Side-chain substitutions in a minibinder against a cupin domain

A tyrosine projects from a strand of the target, a cupin type-2 domain-containing protein from a Verrucomicrobiota bacterium, beside a largely nonpolar patch of sheet. The starting design, an 85-residue minibinder, covered this patch with helices and paired its own strand with the target's first strand. All structures and effects on binding were computed, and none was tested by experiment.

Target sequence: MTTLLLEIAPGGQTGRHMHPVPSANYVLEGEVTSELDDHRQLTYRAGQAFVGAVQTWHNAFNRGTIPAKVLVVFVGQEGQPGTIFPQVI

Starting design: GVKIKKYKDDDFPIDLSGVSTDEEYFNFFNKQIKKLLKKAKKMKKRKKRYAKGVKKFVKLARKSKSFTAKQIVQAALRLLLLALQ

A model of the two together, with the target as the first chain:
Amino acid sequence: MTTLLLEIAPGGQTGRHMHPVPSANYVLEGEVTSELDDHRQLTYRAGQAFVGAVQTWHNAFNRGTIPAKVLVVFVGQEGQPGTIFPQVI
Amino acid sequence: GVKIKKYKDDDFPIDLSGVSTDEEYFNFFNKQIKKLLKKAKKMKKRKKRYAKGVKKFVKLARKSKSFTAKQIVQAALRLLLLALQ
């Protein structure tokens, strides 16, 4: 079980990525918008908790004016990655 | 950019020894959330909102079938402990 604090600067983004494992997510500050490859968007704001997408490519944007701070708990086995980025070939 | 802080397991003093059934895990969660909210008596309105948000996560996670009861309770309590700091 991996626990992290993710901070996205205003106007920033994570980049396209995928989670092979389930996650618990909680927005402490600001807002984060998740965008899937089919362009569906969901916005989460401070005080909201959500279940992260599993095996689904997406990007996360901070379209707000303050830092987005998100607590993330990945629920996987030891040595299993919580986040996978596209390979550059 | 993006900044990441990783926490250690020892940062979360959550003892689930003696808990084994789904009902026992969720009873443990309910007891712990009450204790944490009681200790935070100087708690701002914001902290009560965080507790409600974590409770909603538990409901969503149970429906998702992506988690065991143990995983839900551990994750939920980690989120709450950090949010109430």

Each trial altered the working design, the best binder up to that point, and was compared with it.

Trial 1. Leu60, in the binder's second helix, grazed target Val51 and was changed to Gln. The substitution made for an essentially unchanged binder in the prediction and was not kept. Gln60 lay against Val51 and hydrogen-bonded to its backbone, a gain perhaps offset by the cost of stripping water from an amide.

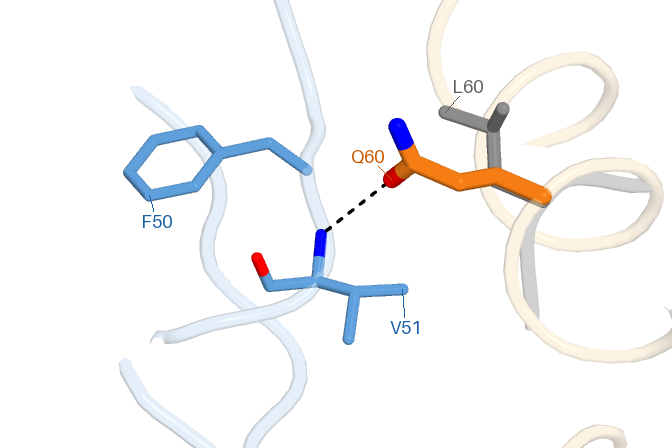
Leu60 to Gln near target Phe50 and Val51, with the old side chain gray, the new one orange and target residues blue. In every panel, a dashed line is a polar contact in that particular model; the text goes by what most predictions agree on, which may be fewer bonds.

Trial 2. Binder strand residue Tyr7, which formed a backbone hydrogen bond with target Thr3 and touched Thr3, Leu4 and Leu5, became Phe. This was likely neutral for predicted binding, and Tyr stayed. Phe7 preserved those contacts, suggesting that the hydroxyl added little.

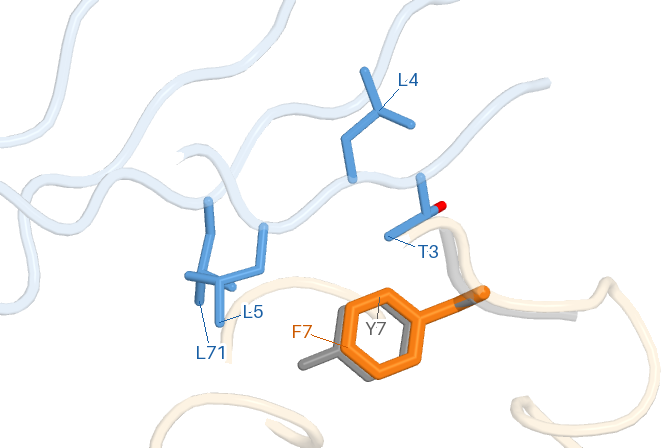
Tyr7 to Phe beside target Thr3, Leu4, Leu5 and Leu71.

Trial 3. Lys3 to Ile was combined with Gly53 to Ile. Lys3 had paired through its backbone with target Glu7, while Gly53, in the second helix, had lightly touched target Tyr26, Gly47 and Ala49. Carrying both, the binder was predicted to bind worse than the working design. Ile3 kept the pairing, and Ile53 pressed against Tyr26 and Gly47. A branched side chain may have crowded the space glycine left, although losing the positive charge near Glu7 could also have mattered.

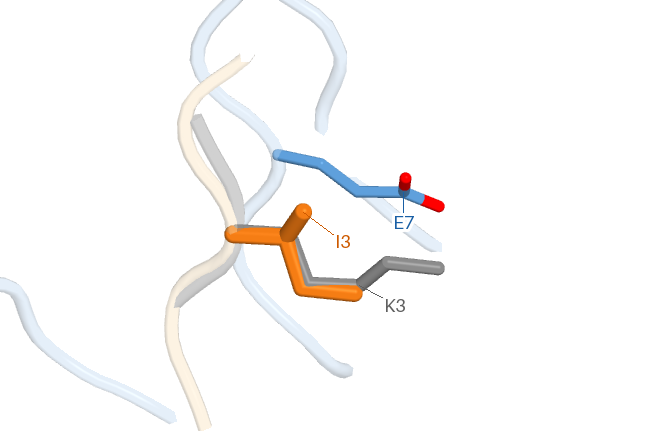
Lys3 to Ile opposite target Glu7.

Trial 4. The substitutions were Phe12 to Leu, Phe57 to Arg and Gln74 to Lys. Loop residue Phe12 had rested on target Thr3, second-helix Phe57 on target Ala24 and Val51, and third-helix Gln74 on target Met1. Predicted affinity fell sharply. The complex could not be modeled reliably, so no new contacts were assigned. Placing a charge on the nonpolar patch beneath Phe57 was a plausible cause, but was not tested alone.

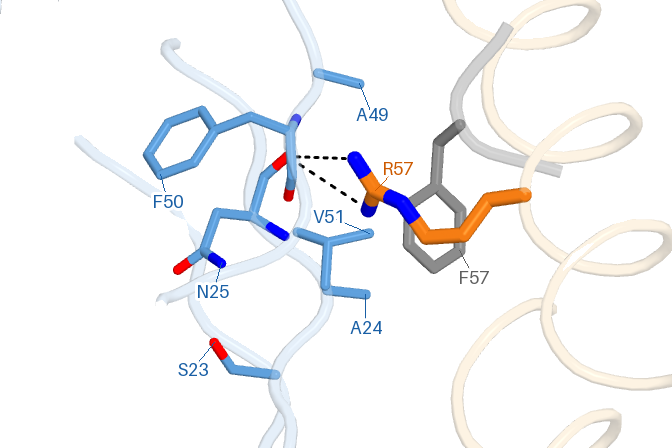
Phe57 to Arg near target Ala24, Ala49 and Val51.

Trial 5. Tyr50, a second-helix residue lying against target Tyr26, became Arg, and Ala75, a third-helix residue against target Val73, became Tyr. The pair made for a worse predicted binder. Arg50 touched and hydrogen-bonded to target Tyr26 and Leu28, and Tyr75 spread across target Met1, Ala24, Val73 and Val75. However, binder Phe57, Arg78 and Leu79 lost contact with target Val51, Val73 and Ala24, respectively. The large ring may have wedged the helices away from the sheet.

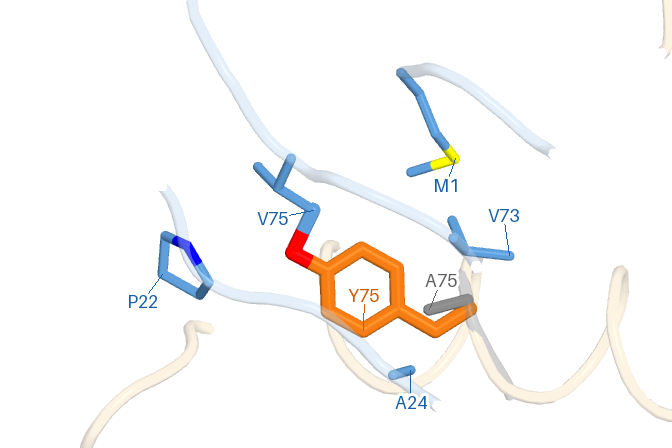
Ala75 to Tyr among target Met1, Ala24, Val73 and Val75.

Trial 6. Asp9 to Phe, Phe12 to Ser and Tyr50 to Phe were made together. Loop residue Asp9 had skimmed target Met1, while Phe12 and Tyr50 had contacted target Thr3 and Tyr26, respectively. The combination was predicted to be detrimental to binding. Phe9 only brushed Thr3 and Phe50 stayed against Tyr26, but Ser12 held no lasting contact. Losing the ring at position 12 was one possible explanation.

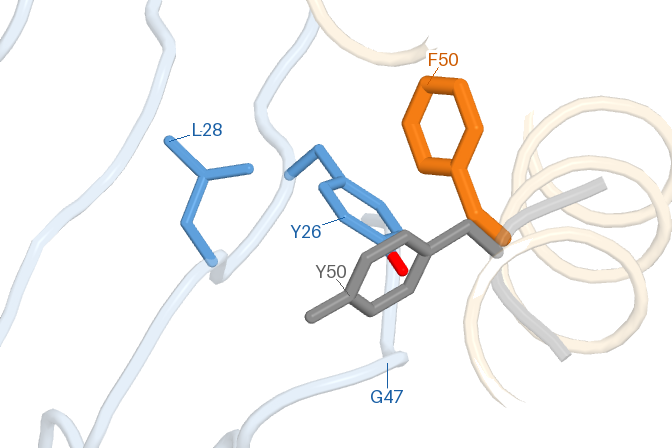
Tyr50 to Phe near target Tyr26, Leu28 and Gly47.

Trial 7. Ser66, in a binder loop against target Pro22, was changed to Leu. Carrying this substitution, the binder was predicted to bind better, and it became the working design. Leu66 met the same proline, whose nonpolar ring probably suited a hydrocarbon side chain better than a hydroxyl.

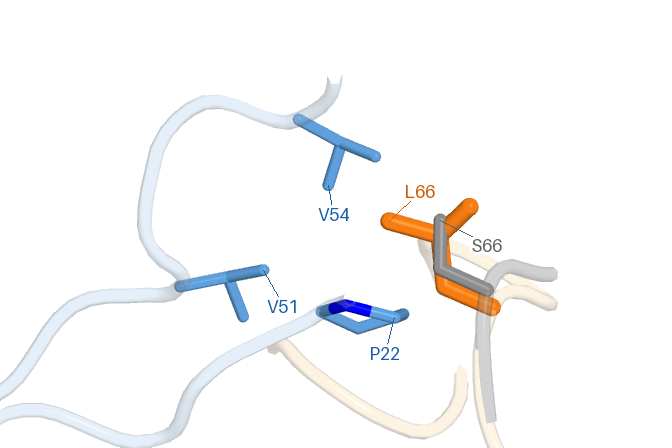
Ser66 to Leu near target Pro22, Val51 and Val54.

Trial 8. The substitutions were Lys3 to Tyr, Gln74 to Glu and Ala83 to Arg. Lys3 had paired with the backbone of target Glu7, Gln74 had touched target Met1, and third-helix Ala83 had been in marginal contact with target Leu28 and Leu71. Predicted affinity rose, and all three were carried forward. Tyr3 added side-chain contact with Glu7, Glu74 remained on Met1, and Arg83 lay along both leucines, presumably using its aliphatic stem. The added coverage may have outweighed the contacts lost between binder Leu66 and target Pro22 and between binder Leu79 and target Tyr26, but no single substitution could be credited.

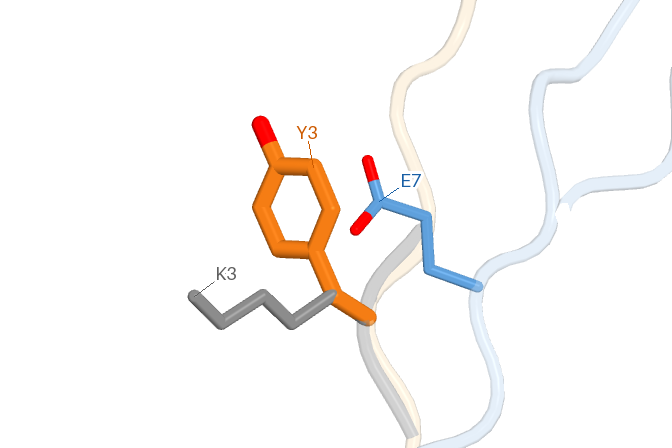
Lys3 to Tyr opposite target Glu7.

Trial 9. Leu60 to Gln was paired with Phe67 to Met. Leu60 had grazed target Ala49, Phe50 and Val51, and loop residue Phe67 had covered target Pro22, Ser23, Val51 and Val75. The pair left predicted binding about the same and was not adopted. Gln60 again bonded to the Val51 backbone. Met67 gave up Ser23 but kept the nonpolar partners, apparently a fair replacement for the ring.

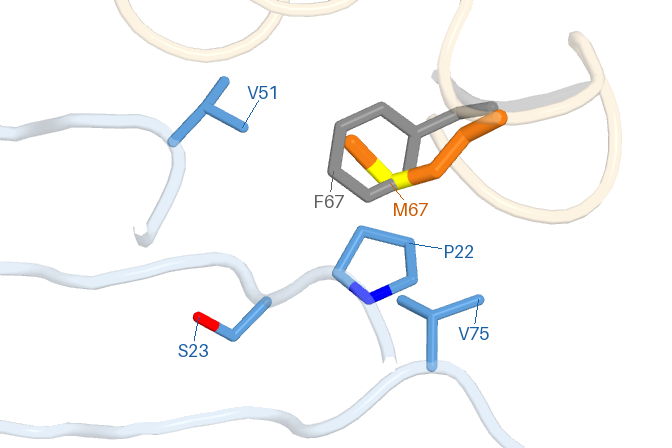
Phe67 to Met among target Pro22, Ser23, Val51 and Val75.

Trial 10. Tyr3 became Arg, Lys5 became Ile and Ala75 became Leu. The first two had paired along the strand with target Glu7 and Leu5, and Ala75 had touched target Met1 and Val73. The set was predicted to be strongly detrimental. Arg3 formed a salt bridge with Glu7, Ile5 leaned on Leu5, and Leu75 additionally reached target Ala24 and Val75. Meanwhile binder Tyr50 lost target Leu71, and binder Phe67 lost target Ser23. As in trial 5, crowding at position 75 was a reasonable but unisolated explanation.

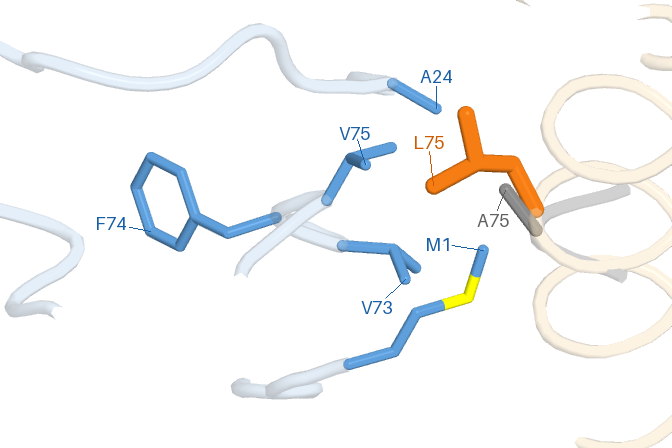
Ala75 to Leu among target Met1, Ala24, Val73 and Val75.

Trial 11. Tyr7, still against target Thr3, Leu4 and Leu5, was again changed to Phe. Carrying it, the binder was expected to bind like the working design, which was retained. The contacts persisted, so the hydroxyl again seemed dispensable.

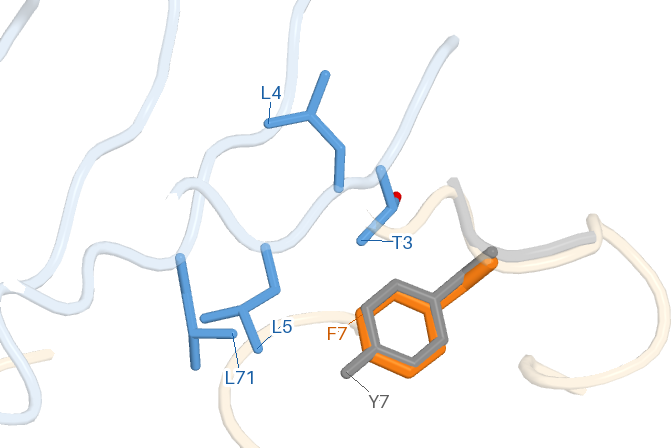
Tyr7 to Phe beside target Thr3, Leu4, Leu5 and Leu71.

Trial 12. Leu60 to Gln accompanied Arg78 to Lys. Leu60 had lightly touched target residues 49 to 51. Third-helix Arg78 had lain against target Met1 and Val73, hydrogen-bonding to Thr3 and the Met1 backbone. Predicted affinity fell. Gln60 bonded to Val51 as before, while Lys78 retained the packing but lost the hydrogen bonds. Since Gln60 had been tolerated earlier, the likelier cause was removal of the guanidinium group, which can bridge separate acceptors.

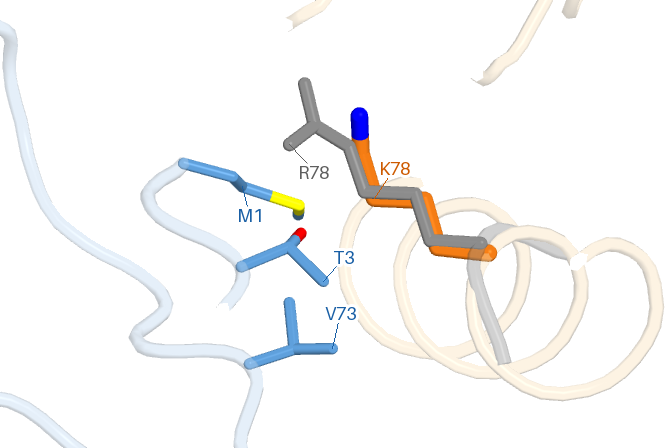
Arg78 to Lys near target Met1, Thr3 and Val73.

Trial 13. Tyr3, against target Glu7, reverted to Lys, and Tyr50, against target Tyr26 and Leu71, became Asp. These made for a roughly unchanged binder in the prediction and were set aside. Lys3 kept only the backbone pairing, while Asp50 lost Leu71 but hydrogen-bonded to Tyr26. A gain at one position may have canceled a loss at the other.

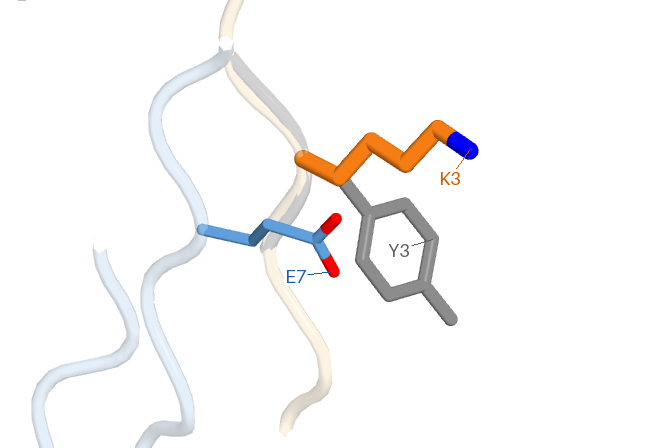
Tyr3 to Lys opposite target Glu7.

Trial 14. Tyr3 to Lys, Phe67 to Met and Arg83 to Ala were combined. The old residues had contacted target Glu7, the patch around target Pro22, and target Leu28 and Leu71, respectively. The combination was likely detrimental to predicted binding. Lys3 lost side-chain contact with Glu7, Met67 lost target Ser23, and Ala83 scarcely reached the leucines. Met67 had been tolerated in trial 9, so undoing two of the trial 8 substitutions probably explained the decline.

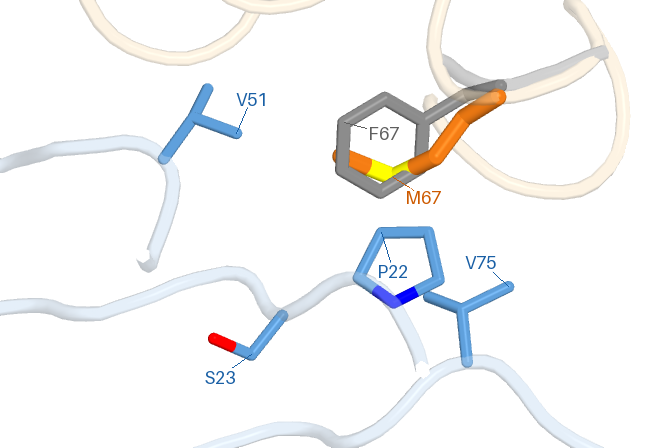
Phe67 to Met among target Pro22, Ser23, Val51 and Val75.

Trial 15. Second-helix Arg49, which skimmed target Tyr26, became Met, and third-helix Gln71, which rested on target Val75, became Ile. Carrying both, the binder was predicted to bind far worse. Each new residue kept its predecessor's partner, while binder Phe57 lost target Val51 and binder Tyr50 gained target Leu28. These modest shifts did not explain so large a decline.

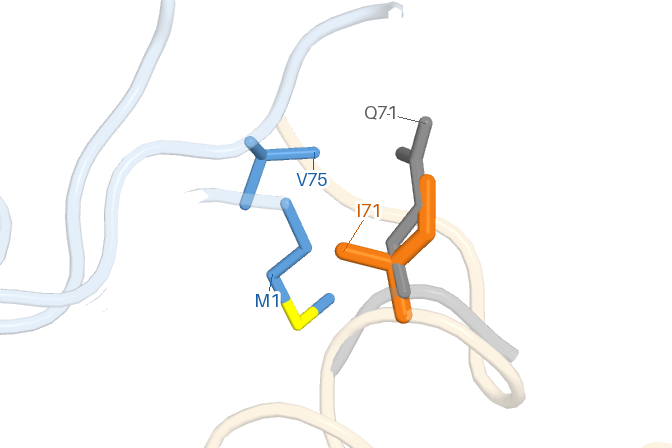
Gln71 to Ile near target Met1 and Val75.

Trial 16. Tyr50 to Asp was paired with Phe67 to Met. Tyr50 had touched target Tyr26 and Leu71, and Phe67 target Pro22, Ser23, Val51 and Val75. Predicted affinity rose, and both were kept. Asp50 hydrogen-bonded to Tyr26, whose hydroxyl is a good donor for a carboxylate, and Met67 retained all its predecessor's partners but Ser23. Each had appeared in a neutral pair, so the gain may have required both, or earlier companions may have masked it.

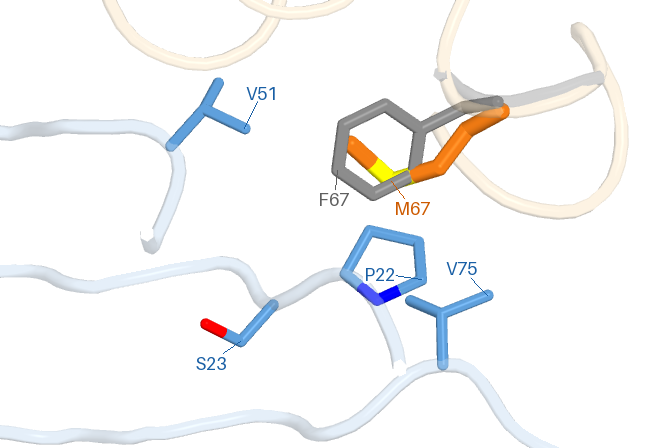
Phe67 to Met among target Pro22, Ser23, Val51 and Val75.

The best design overall came from trial 16 and carried Tyr3, Asp50, Leu66, Met67, Glu74 and Arg83. Its interface was modeled with confidence, and its predicted binding was far better than that of the starting design.

Final design: GVYIKKYKDDDFPIDLSGVSTDEEYFNFFNKQIKKLLKKAKKMKKRKKRDAKGVKKFVKLARKSKLMTAKQIVEAALRLLLLRLQ

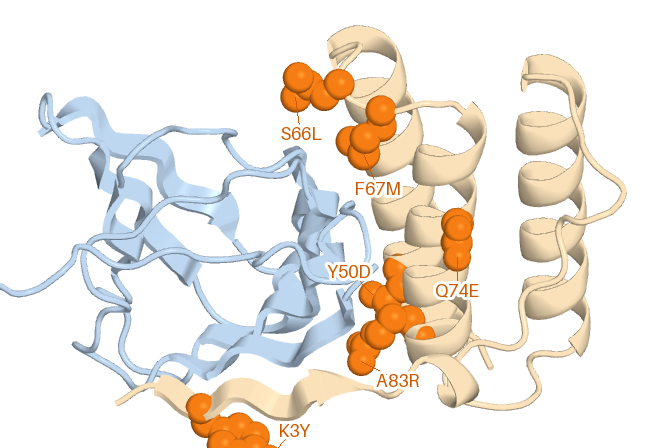
The final complex, with the target pale blue, the binder pale orange and side chains differing from the start as orange spheres.

The predictions favored a binder strand paired with target Thr3, Leu5, Glu7 and Ala9, with either Tyr or Phe at binder position 7. They favored nonpolar cover from binder Phe57 over target Ala24 and Val51, Leu66 and Met67 around target Pro22, and Leu79 and Leu82 over target Leu71. The preferred polar contacts were binder Arg78 to target Met1 and Thr3, and binder Asp50 to target Tyr26. Tyr3 against target Glu7 and the long Arg83 across target Leu28 and Leu71 were favored in combination.

On evidence from combined substitutions, the predictions argued against enlarging binder Gly53 or Ala75, charging position 57, removing the ring of Phe12, shortening Arg78 to Lys, or making positions 49 and 71 nonpolar together. Added contacts were no guarantee of better predicted binding, particularly when neighboring residues lost their own.